Side-chain swaps in a nanobody against trigger factor

The target was the FKBP-type PPIase domain of trigger factor from Anaplasma phagocytophilum.

Target sequence: GDRVTISYRSAFKGKALRGGSAQGFTFVLGKGQLLEQFERQIVGMKKGESKEFKLEFPLDYMAKHFAGKEVDMHVTVERLSVKDEI

Starting nanobody, numbered sequentially along the chain: QVQLVESGGGLVRPGGSLRLSCAASGSDLDIDSMGWYRQAPGKQRELVARIGEDGTANYADSVKGRFTISRDNAKNAVYLQMNSLKPEDTAVYYCNARPITIHLREYWGQGTQVTVSS

In silico complex, binder last:
């Protein structure tokens, strides 16, 4: 999958979440490094594009601090690298 | 980046005890939960015990009443007291840490061998 670098922030009930932001987080699409519904929001975004959406965490989410919460997300794509597998 | 350093494994007779230790180090350590997993030869890695920042612990059924997990939040360290050890507890034990972050990342130690044998 493509390699993507994003920055994001989040809010729960209007307040920033502990651990809910990142700058320059790089991941590979389709490798399970983000919640699937979060990753789907990033698919098709272009470099420099920002998007806002709601993200609902399952009750059994591995990071307990977020489990069961619906958060407001703001995401910016900083870099996109199309990595062709040989 | 978080590095996990395990210690306390070894060889012990059935009915014996061992105490495993694991400390997390690195920058920006904001750890939600820590835990121990084990993998016996030819088997899948399985959860043994996990403890959250608030001290809430969960155990595999096979170890309840024999193993106790504890945590020192100031040191970002997790411990596993293993009592009444059985041959079926023989495995490589891995420390795991899950940071407080939206992206799905967790950290693993290199593992420590526990052997329970007559």
């Amino acid at each position: 999958g493509d390699r993507v670098t994003i920055s994001y922030r989040s809010a729960f009930k209007g307040k920033a979440l502990r651990g809910g932001s990142a700058q320059g987080f790089t991941f590979v699409l389709g490798k399970g490094q983000l919640l699937e519904q979060f990753e789907r929001q990033i698919v098709g975004m272009k470099k420099g594009e920002s998007k806002e959406f709601k993200l609902e965490f399952p009750l059994d989410y591995m990071a307990k601090h977020f489990a069961g919460k619906e958060v407001d997300m703001h995401v910016t794509v900083e870099r996109l690298s199309v990595k062709d597998e040989i | 980046q978080v590095q996990l350093v395990e210690s306390g494994g070894g060889l012990v007779r059935p009915g014996g005890s061992l105490r495993l230790s694991c400390a997390a180090s690195g920058s920006d350590l904001d750890i939600d939960s820590m835990g121990w997993y084990r993998q016996a030869p030819g088997k899948q890695r399985e959860l043994v015990a996990r403890i959250g920042e608030d001290g809430t612990a969960n155990y595999a059924d096979s170890v309840k009443g024999r193993f106790t997990i504890s945590r020192d939040n100031a040191k970002n360290a997790v411990y596993l007291q293993m009592n009444s050890l059985k041959p079926e507890d023989t495995a490589v034990y891995y420390c795991n840490a899950r940071p407080i972050t939206i992206h799905l990342r967790e950290y693993w130690g290199q593992g420590t061998q526990v052997t329970v044998s007559s």

All structures and binding outcomes described here were computed, not measured.

As a result of Ile100Met and Leu104Arg, both in CDR3, predicted affinity was gained. Met100 lay against target Arg18, His65 and Phe66, as isoleucine had. Arg104 kept leucine's backbone hydrogen bond to target Gln33 and its packing on Gln33, Tyr61 and Met62, while trading packing on Leu34 for Leu35. It also added hydrogen bonds to the target backbone at Gly32 and Leu34. Arginine's long stem and hydrogen-donating tip plausibly suited this loop, although neither swap was tested alone. This mutant became the parent.

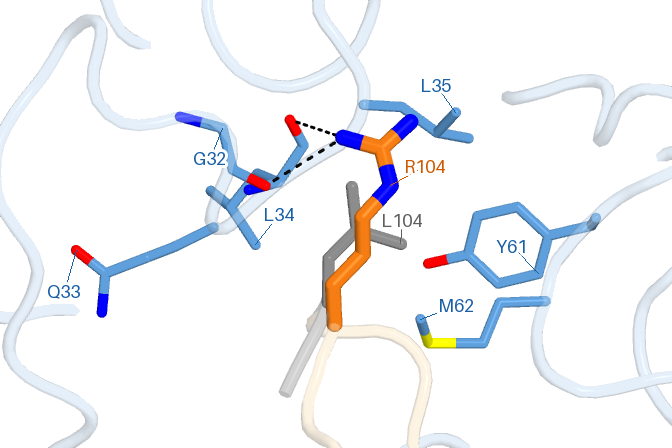
Leu104Arg beside target Gly32, Gln33, Leu34, Leu35, Tyr61 and Met62, with the old side chain gray, the new one orange and the target's residues blue. These views use one predicted model apiece and draw its polar contacts as dashes; the text goes by what most predictions agree on, which may be fewer bonds.

Evaluated Asp32Gly in CDR1 with Thr101Glu in CDR3. This mutant was predicted to bind far more weakly than the parent and gave no reliable complex. Asp32 had rested on target Ala63 and Lys64 and hydrogen-bonded to the backbone of Lys64 and His65. Glycine had no side chain to do this. Thr101 had only grazed the target, and glutamate added length and charge there. Both swaps were dropped.

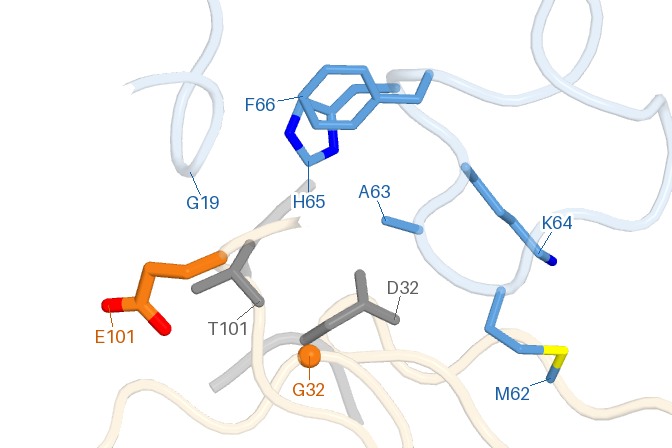
Asp32Gly and Thr101Glu with target Gly19, Met62, Ala63, Lys64, His65 and Phe66.

Benchmarked against the parent, the Met100Ile and Arg104Ala mutant ranked far lower for predicted binding and was set aside. Its placement on the target was uncertain. Ile100 had been accommodated in the starting design, so suspicion fell mainly on Ala104, whose methyl group could neither match arginine's packing nor reach the target backbone at Gly32 and Leu34.

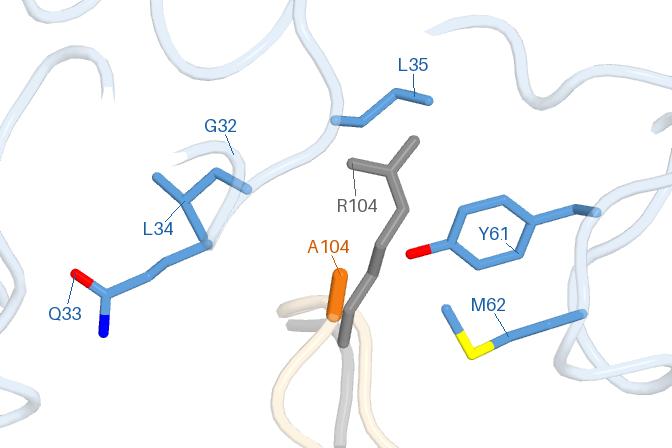
Arg104Ala with target Gly32, Gln33, Leu34, Leu35, Tyr61 and Met62.

With Asp30Thr in CDR1 and Glu106Ile in CDR3, much of the predicted affinity was lost, and the parent stayed. No dependable binding mode emerged. Threonine lacked the charge for Asp30's salt bridge to target Arg18, and isoleucine put a branched, nonpolar group where Glu106 had lain against target Met62. Either change could have been responsible.

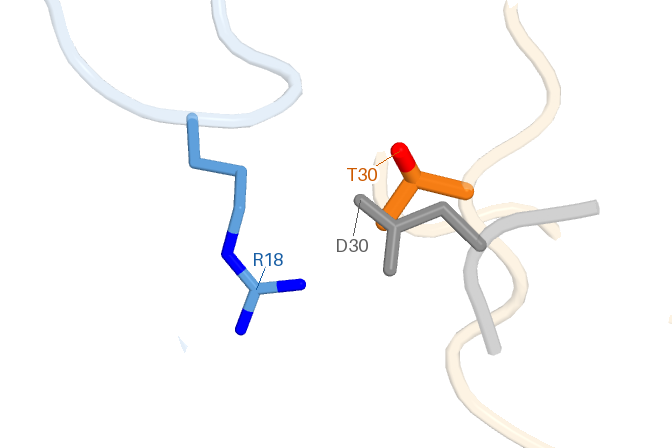
Asp30Thr beside target Arg18.

Evaluated Thr56Trp in CDR2 with Thr101Ser. This mutant was expected to bind more strongly than the parent and replaced it. Thr56 had made no lasting contact, whereas Trp56 reached target Lys64, and a broad indole ring is a good partner for lysine's hydrocarbon stem. Ser101 brushed target Gly19, Tyr61, Ala63 and Phe66 as threonine had, and now Tyr8 too. The tryptophan contact offered the clearer explanation, though the swaps were not separated.

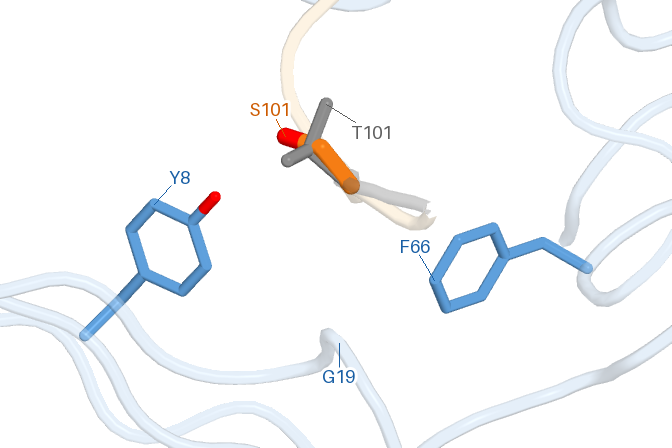
Thr101Ser with target Tyr8, Gly19 and Phe66.

Against this new parent, the Ser101Ile and Ile102Leu mutant ranked far lower for predicted binding, could not be placed reliably and was discarded. Ile102 had sat in a hydrophobic pocket lined by target Tyr8, Gly20, Phe38, Phe57, Phe66 and Met73, with its backbone hydrogen-bonded to Gly19 and Tyr61. Leucine moved the branch point within that pocket, while Ile101 added bulk next door. Either may have disturbed the seating of CDR3.

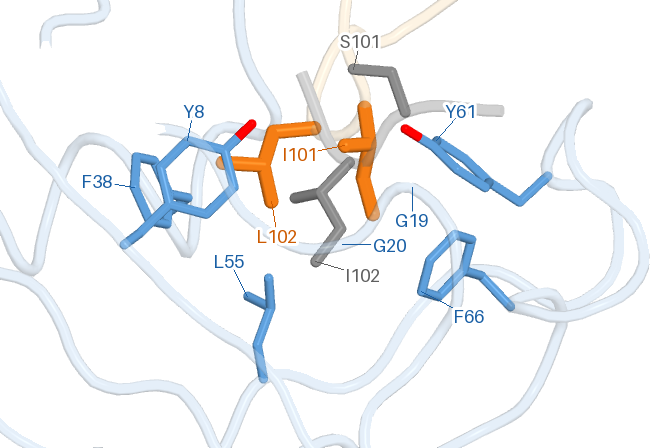
Ile102Leu and Ser101Ile with target Tyr8, Gly19, Gly20, Phe38, Leu55, Tyr61 and Phe66.

As a result of Met100Asn and Ser101Tyr, predicted affinity fell steeply, and no convincing complex formed. Asparagine offered a short polar amide where methionine had covered target Arg18, His65 and Phe66. Tyrosine brought a large ring to a spot where serine had only skimmed the target. Lost packing and crowding were both plausible, and neither swap was kept.

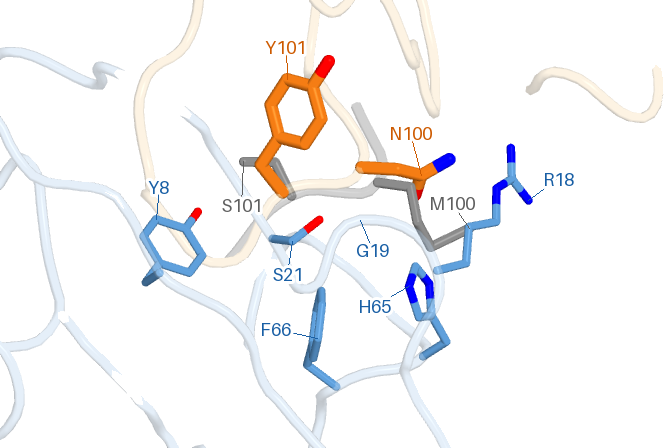
Met100Asn and Ser101Tyr with target Tyr8, Arg18, Gly19, Ser21, His65 and Phe66.

Evaluated Asp32Phe with Arg98Gly in CDR3. This mutant was predicted to bind far more weakly than the parent, which was retained. Its orientation was unresolved. Phenylalanine's ring could not accept hydrogen bonds from the target backbone at Lys64 and His65, and glycine removed the side chain that had leaned on target Met62. Both replacements of Asp32 had now accompanied a steep drop, though each came with a second swap.

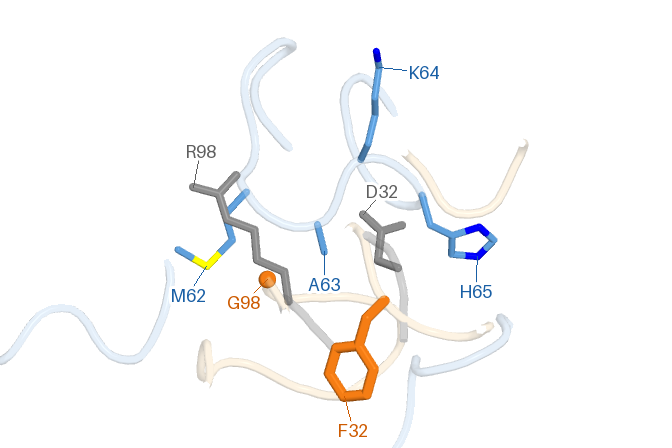
Asp32Phe and Arg98Gly, laid onto the earlier design's pose, with target Met62, Ala63, Lys64 and His65.

Compared with the parent, the Ser101Thr and Arg104Glu mutant ranked lower for predicted binding and was dropped. Thr101 made the same glancing contacts as serine. Glu104 held the backbone bond to target Gln33 and packed on Tyr61, but lost the packing on Gln33, Leu35 and Met62 and the hydrogen bonds to Gly32 and Leu34. A carboxylate cannot donate to backbone carbonyls, which probably contributed. A new bond from binder Arg98 to the backbone of target Met62 did not make up the difference.

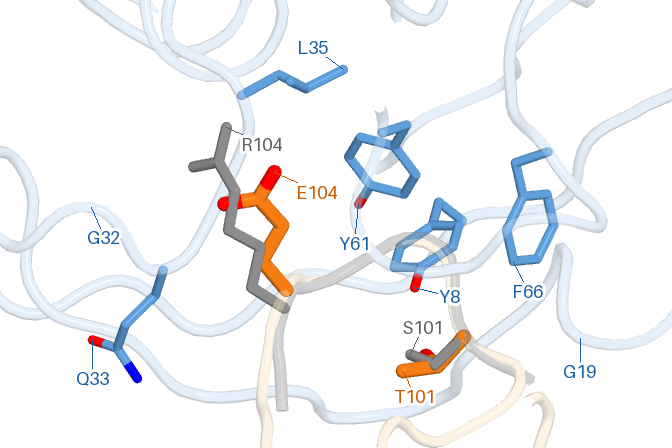
Arg104Glu and Ser101Thr with target Tyr8, Gly19, Gly32, Gln33, Leu35, Tyr61 and Phe66.

Following Asp30Glu and the CDR3 swap Pro99Ile, predicted affinity rose, and this mutant became the parent. Glu30 kept the salt bridge to target Arg18, Ile99 touched target Ala63 as lightly as proline had, and binder Arg104 lost its packing on target Leu35. These contacts did not explain the gain. A longer acid may have met Arg18 more comfortably, or removing proline may have relaxed the loop.

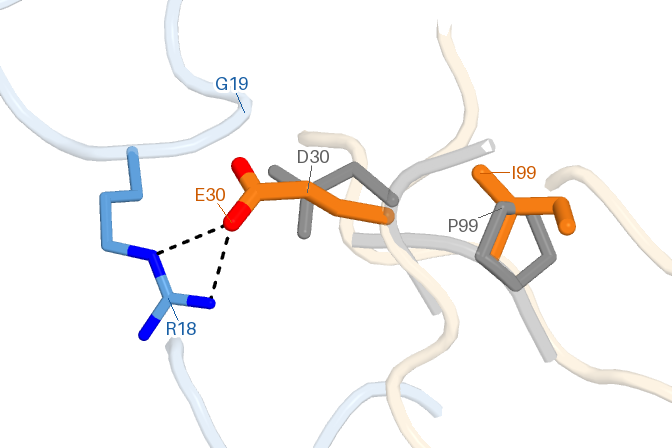
Asp30Glu and Pro99Ile with target Arg18 and Gly19.

Evaluated Ser101Glu with Arg104Lys. This mutant was expected to bind more weakly than the parent and was not kept. Lys104 preserved the positive charge, the backbone bond to target Gln33 and the packing on Gln33, Tyr61 and Met62, but not the bonds to Gly32 and Leu34. This suggested that arginine's wide guanidinium group offered more than charge. Glu101 lost the slight touch on target Tyr8 and may have shared the blame. Its presence in a well-placed complex also hinted that Asp32Gly had mattered in the earlier pairing with Glu101.

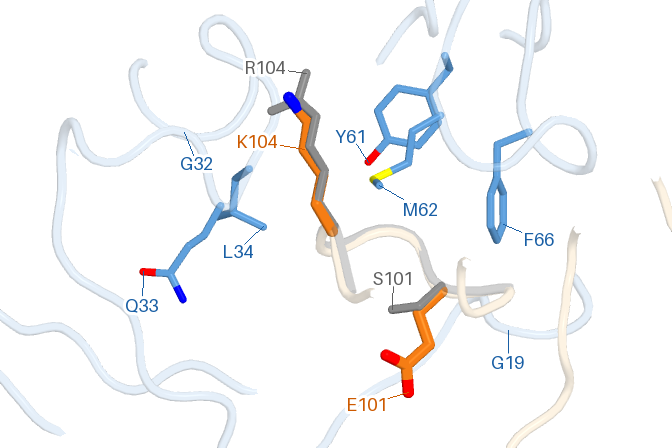
Arg104Lys and Ser101Glu with target Gly19, Gly32, Gln33, Leu34, Tyr61, Met62 and Phe66.

Benchmarked against the parent, the Glu30Asp and Arg104Gly mutant ranked far lower for predicted binding, so the parent stood. Asp30 still paired with target Arg18, but Gly104 lost all of arginine's hydrogen bonds and only grazed target Tyr61 and Met62. Binder Trp56 left target Lys64 while binder Arg105 settled on target Phe25, suggesting that the nanobody had shifted. The missing side chain at 104 seemed the likelier cause.

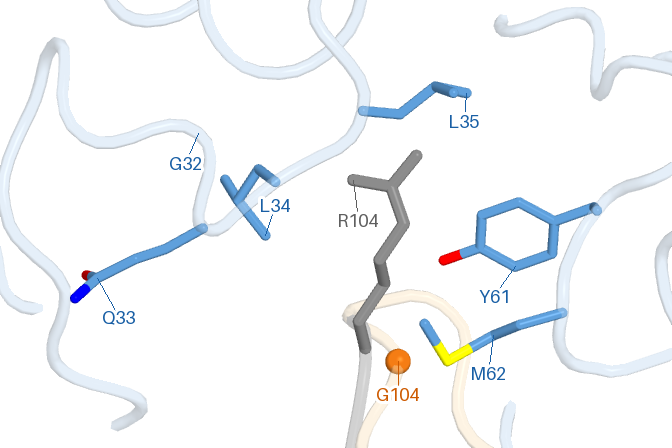
Arg104Gly with target Gly32, Gln33, Leu34, Leu35, Tyr61 and Met62.

As a result of Glu30Leu and Ile102Val, predicted affinity was neither clearly gained nor lost, and the parent was retained. Leu30 gave up the salt bridge and merely brushed target Arg18 and Gly19. Val102, branched like isoleucine but shorter, kept the backbone bonds and the pocket contacts except for target Met73. Binder Arg104 regained target Leu35. The salt bridge from position 30 thus appeared dispensable here, perhaps because binder Glu53 in CDR2 also paired with Arg18.

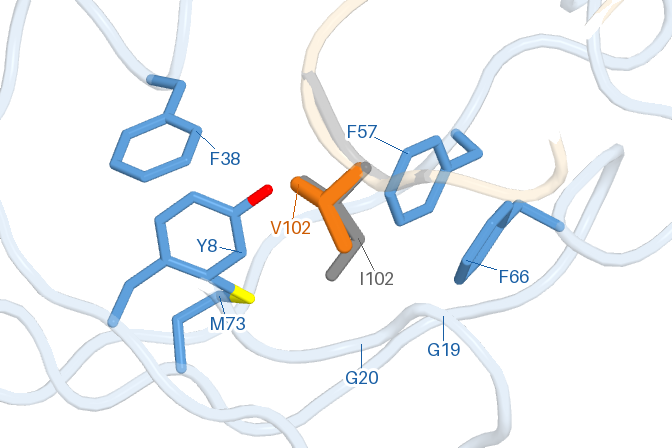
Ile102Val with target Tyr8, Gly19, Gly20, Phe38, Phe57, Phe66 and Met73.

Evaluated Ile102Val with Arg104Pro. This mutant was predicted to bind far more weakly than the parent and was discarded. Pro104, which has no backbone NH, lost the hydrogen bonds to target Gly32, Gln33 and Leu34 and barely met the target. Val102 stayed in the pocket, short of target Met73, but lost its backbone bonds to Gly19 and Tyr61. Binder His103 gained packing on target Tyr8, and binder Trp56 came off target Lys64. Since valine had just been tolerated, proline probably distorted the loop.

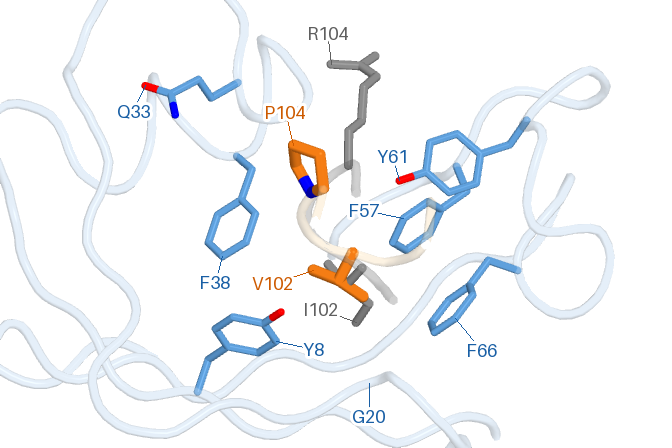
Ile102Val and Arg104Pro with target Tyr8, Gly20, Gln33, Phe38, Phe57, Tyr61 and Phe66.

Set against the parent, the Ile102Ala and Glu106Arg mutant ranked far lower for predicted binding, found no reliable placement and was dropped. Alanine would have left much of the aromatic pocket empty, a probable cost. Arginine also reversed the charge beside target Met62, so the loss could not be assigned to the pocket alone.

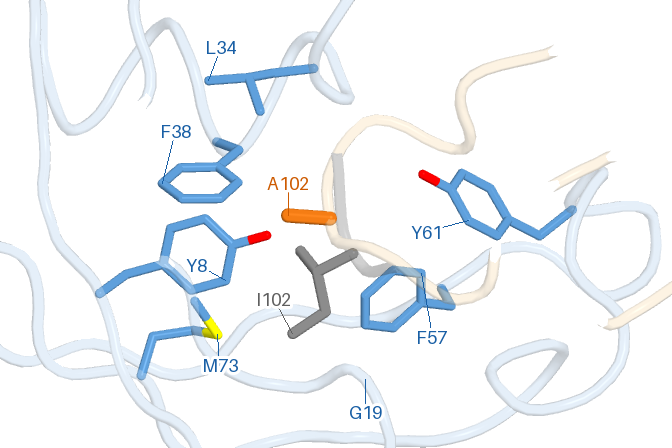
Ile102Ala, laid onto the earlier design's pose, with target Tyr8, Gly19, Leu34, Phe38, Phe57, Tyr61 and Met73.

With Glu30Met and Met100Phe, predicted affinity dropped sharply, and the parent stayed. The complex was too uncertain to read contacts from. Met30 could not form the salt bridge to target Arg18, but neither could the tolerated Leu30. That pointed toward Phe100, whose rigid ring may not have fitted among target Arg18, His65 and Phe66 as flexible methionine did.

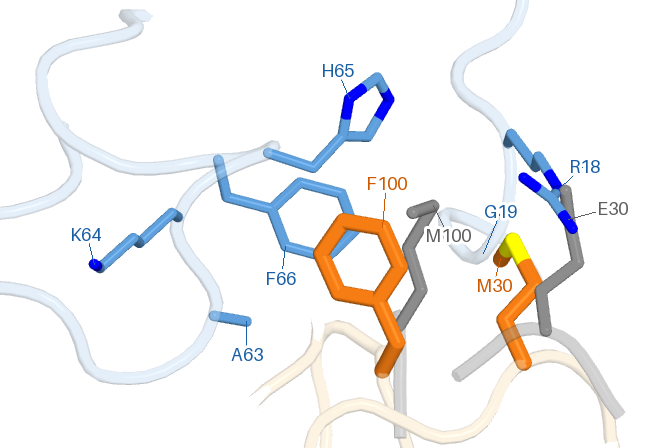
Met100Phe and Glu30Met with target Arg18, Gly19, Ala63, Lys64, His65 and Phe66.

Evaluated Ile102Leu with Arg104Leu. This mutant was expected to bind far more weakly than the parent and was set aside. Leu102 reproduced isoleucine's contacts. Leu104 kept the backbone bond to target Gln33 and the packing on Gln33, Tyr61 and Met62, but lost the bonds to Gly32 and Leu34, and binder Met100 slipped off target Phe66. The missing bonds probably hurt, but the drop exceeded that of the lysine mutant, which also lacked them, so a subtler misfit of Leu102 remained possible.

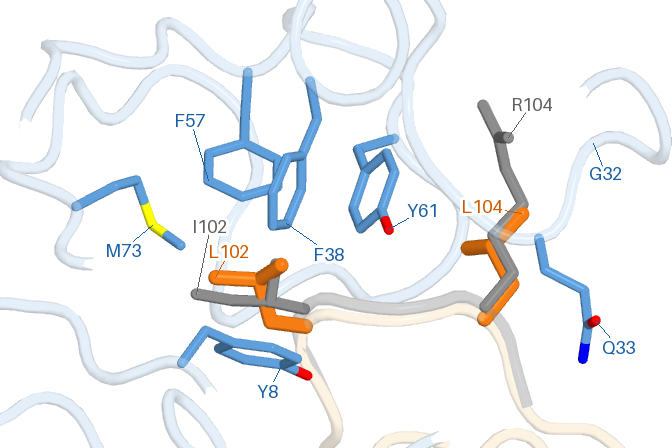
Ile102Leu and Arg104Leu with target Tyr8, Gly32, Gln33, Phe38, Phe57, Tyr61 and Met73.

Relative to the parent, the Glu30Asp and Arg104Asp mutant ranked far lower for predicted binding, gave no trustworthy complex and was dropped. Asp30 had paired with target Arg18 in earlier designs, making Asp104 the stronger suspect. Its short acidic side chain offered neither arginine's packing length nor its donors for the target backbone at Gly32 and Leu34.

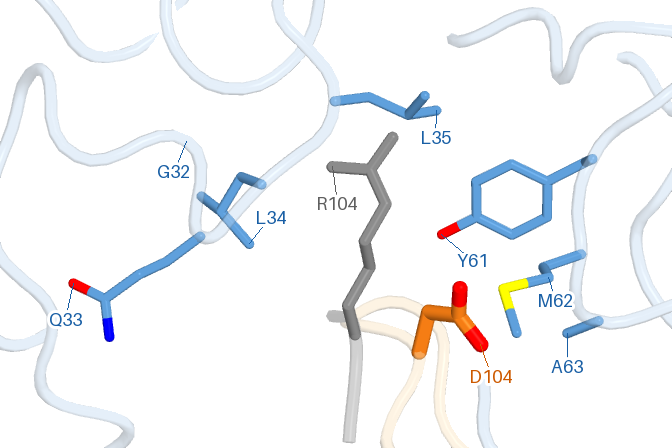
Arg104Asp with target Gly32, Gln33, Leu34, Leu35, Tyr61, Met62 and Ala63.

The best design overall carried Asp30Glu, Thr56Trp, Pro99Ile, Ile100Met, Thr101Ser and Leu104Arg. It was predicted to bind far better than the starting nanobody, with a confidently modelled interface.

Final sequence: QVQLVESGGGLVRPGGSLRLSCAASGSDLEIDSMGWYRQAPGKQRELVARIGEDGWANYADSVKGRFTISRDNAKNAVYLQMNSLKPEDTAVYYCNARIMSIHRREYWGQGTQVTVSS

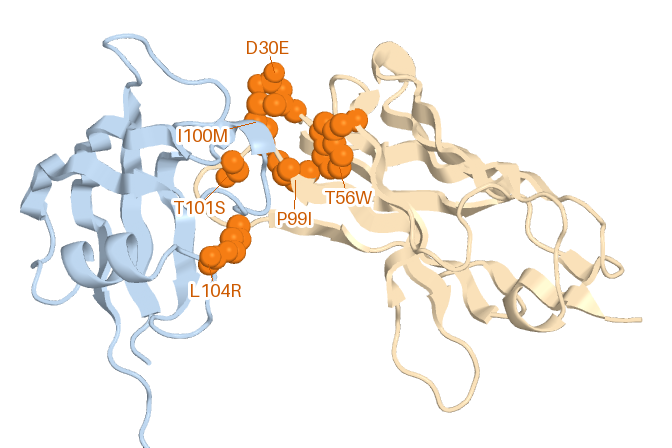
The whole final complex, with the target pale blue, the binder pale orange and the side chains that differ from the start shown as orange spheres.

The predictions favored an interface carried by CDR3. They favored isoleucine at binder position 102, or possibly valine, in the pocket of target Tyr8, Phe38, Phe57, Phe66 and Met73. At 104 they favored arginine, which packed on target Gln33, Tyr61 and Met62 while bonding to the backbone at Gly32 and Leu34. Between them, binder His103, never varied, bonded to target Tyr8 and lay on Phe25. Flexible, nonpolar methionine suited position 100, and small serine suited 101.

Around this core, the favored design placed binder Asp32 against the target backbone at Lys64 and His65, Trp56 on target Lys64, and Arg98 and Glu106 on target Met62. Binder Glu30 and Glu53 met target Arg18, although the charge at 30 seemed optional, and Ile99 was carried along with no clear contact role. Because every swap came paired, the cautions remained inferences. The predictions argued most consistently against replacing Arg104, especially with a short side chain or proline. They also disfavored alanine or leucine at 102, bulk at 101, asparagine or phenylalanine at 100, and giving up Asp32 or Glu106.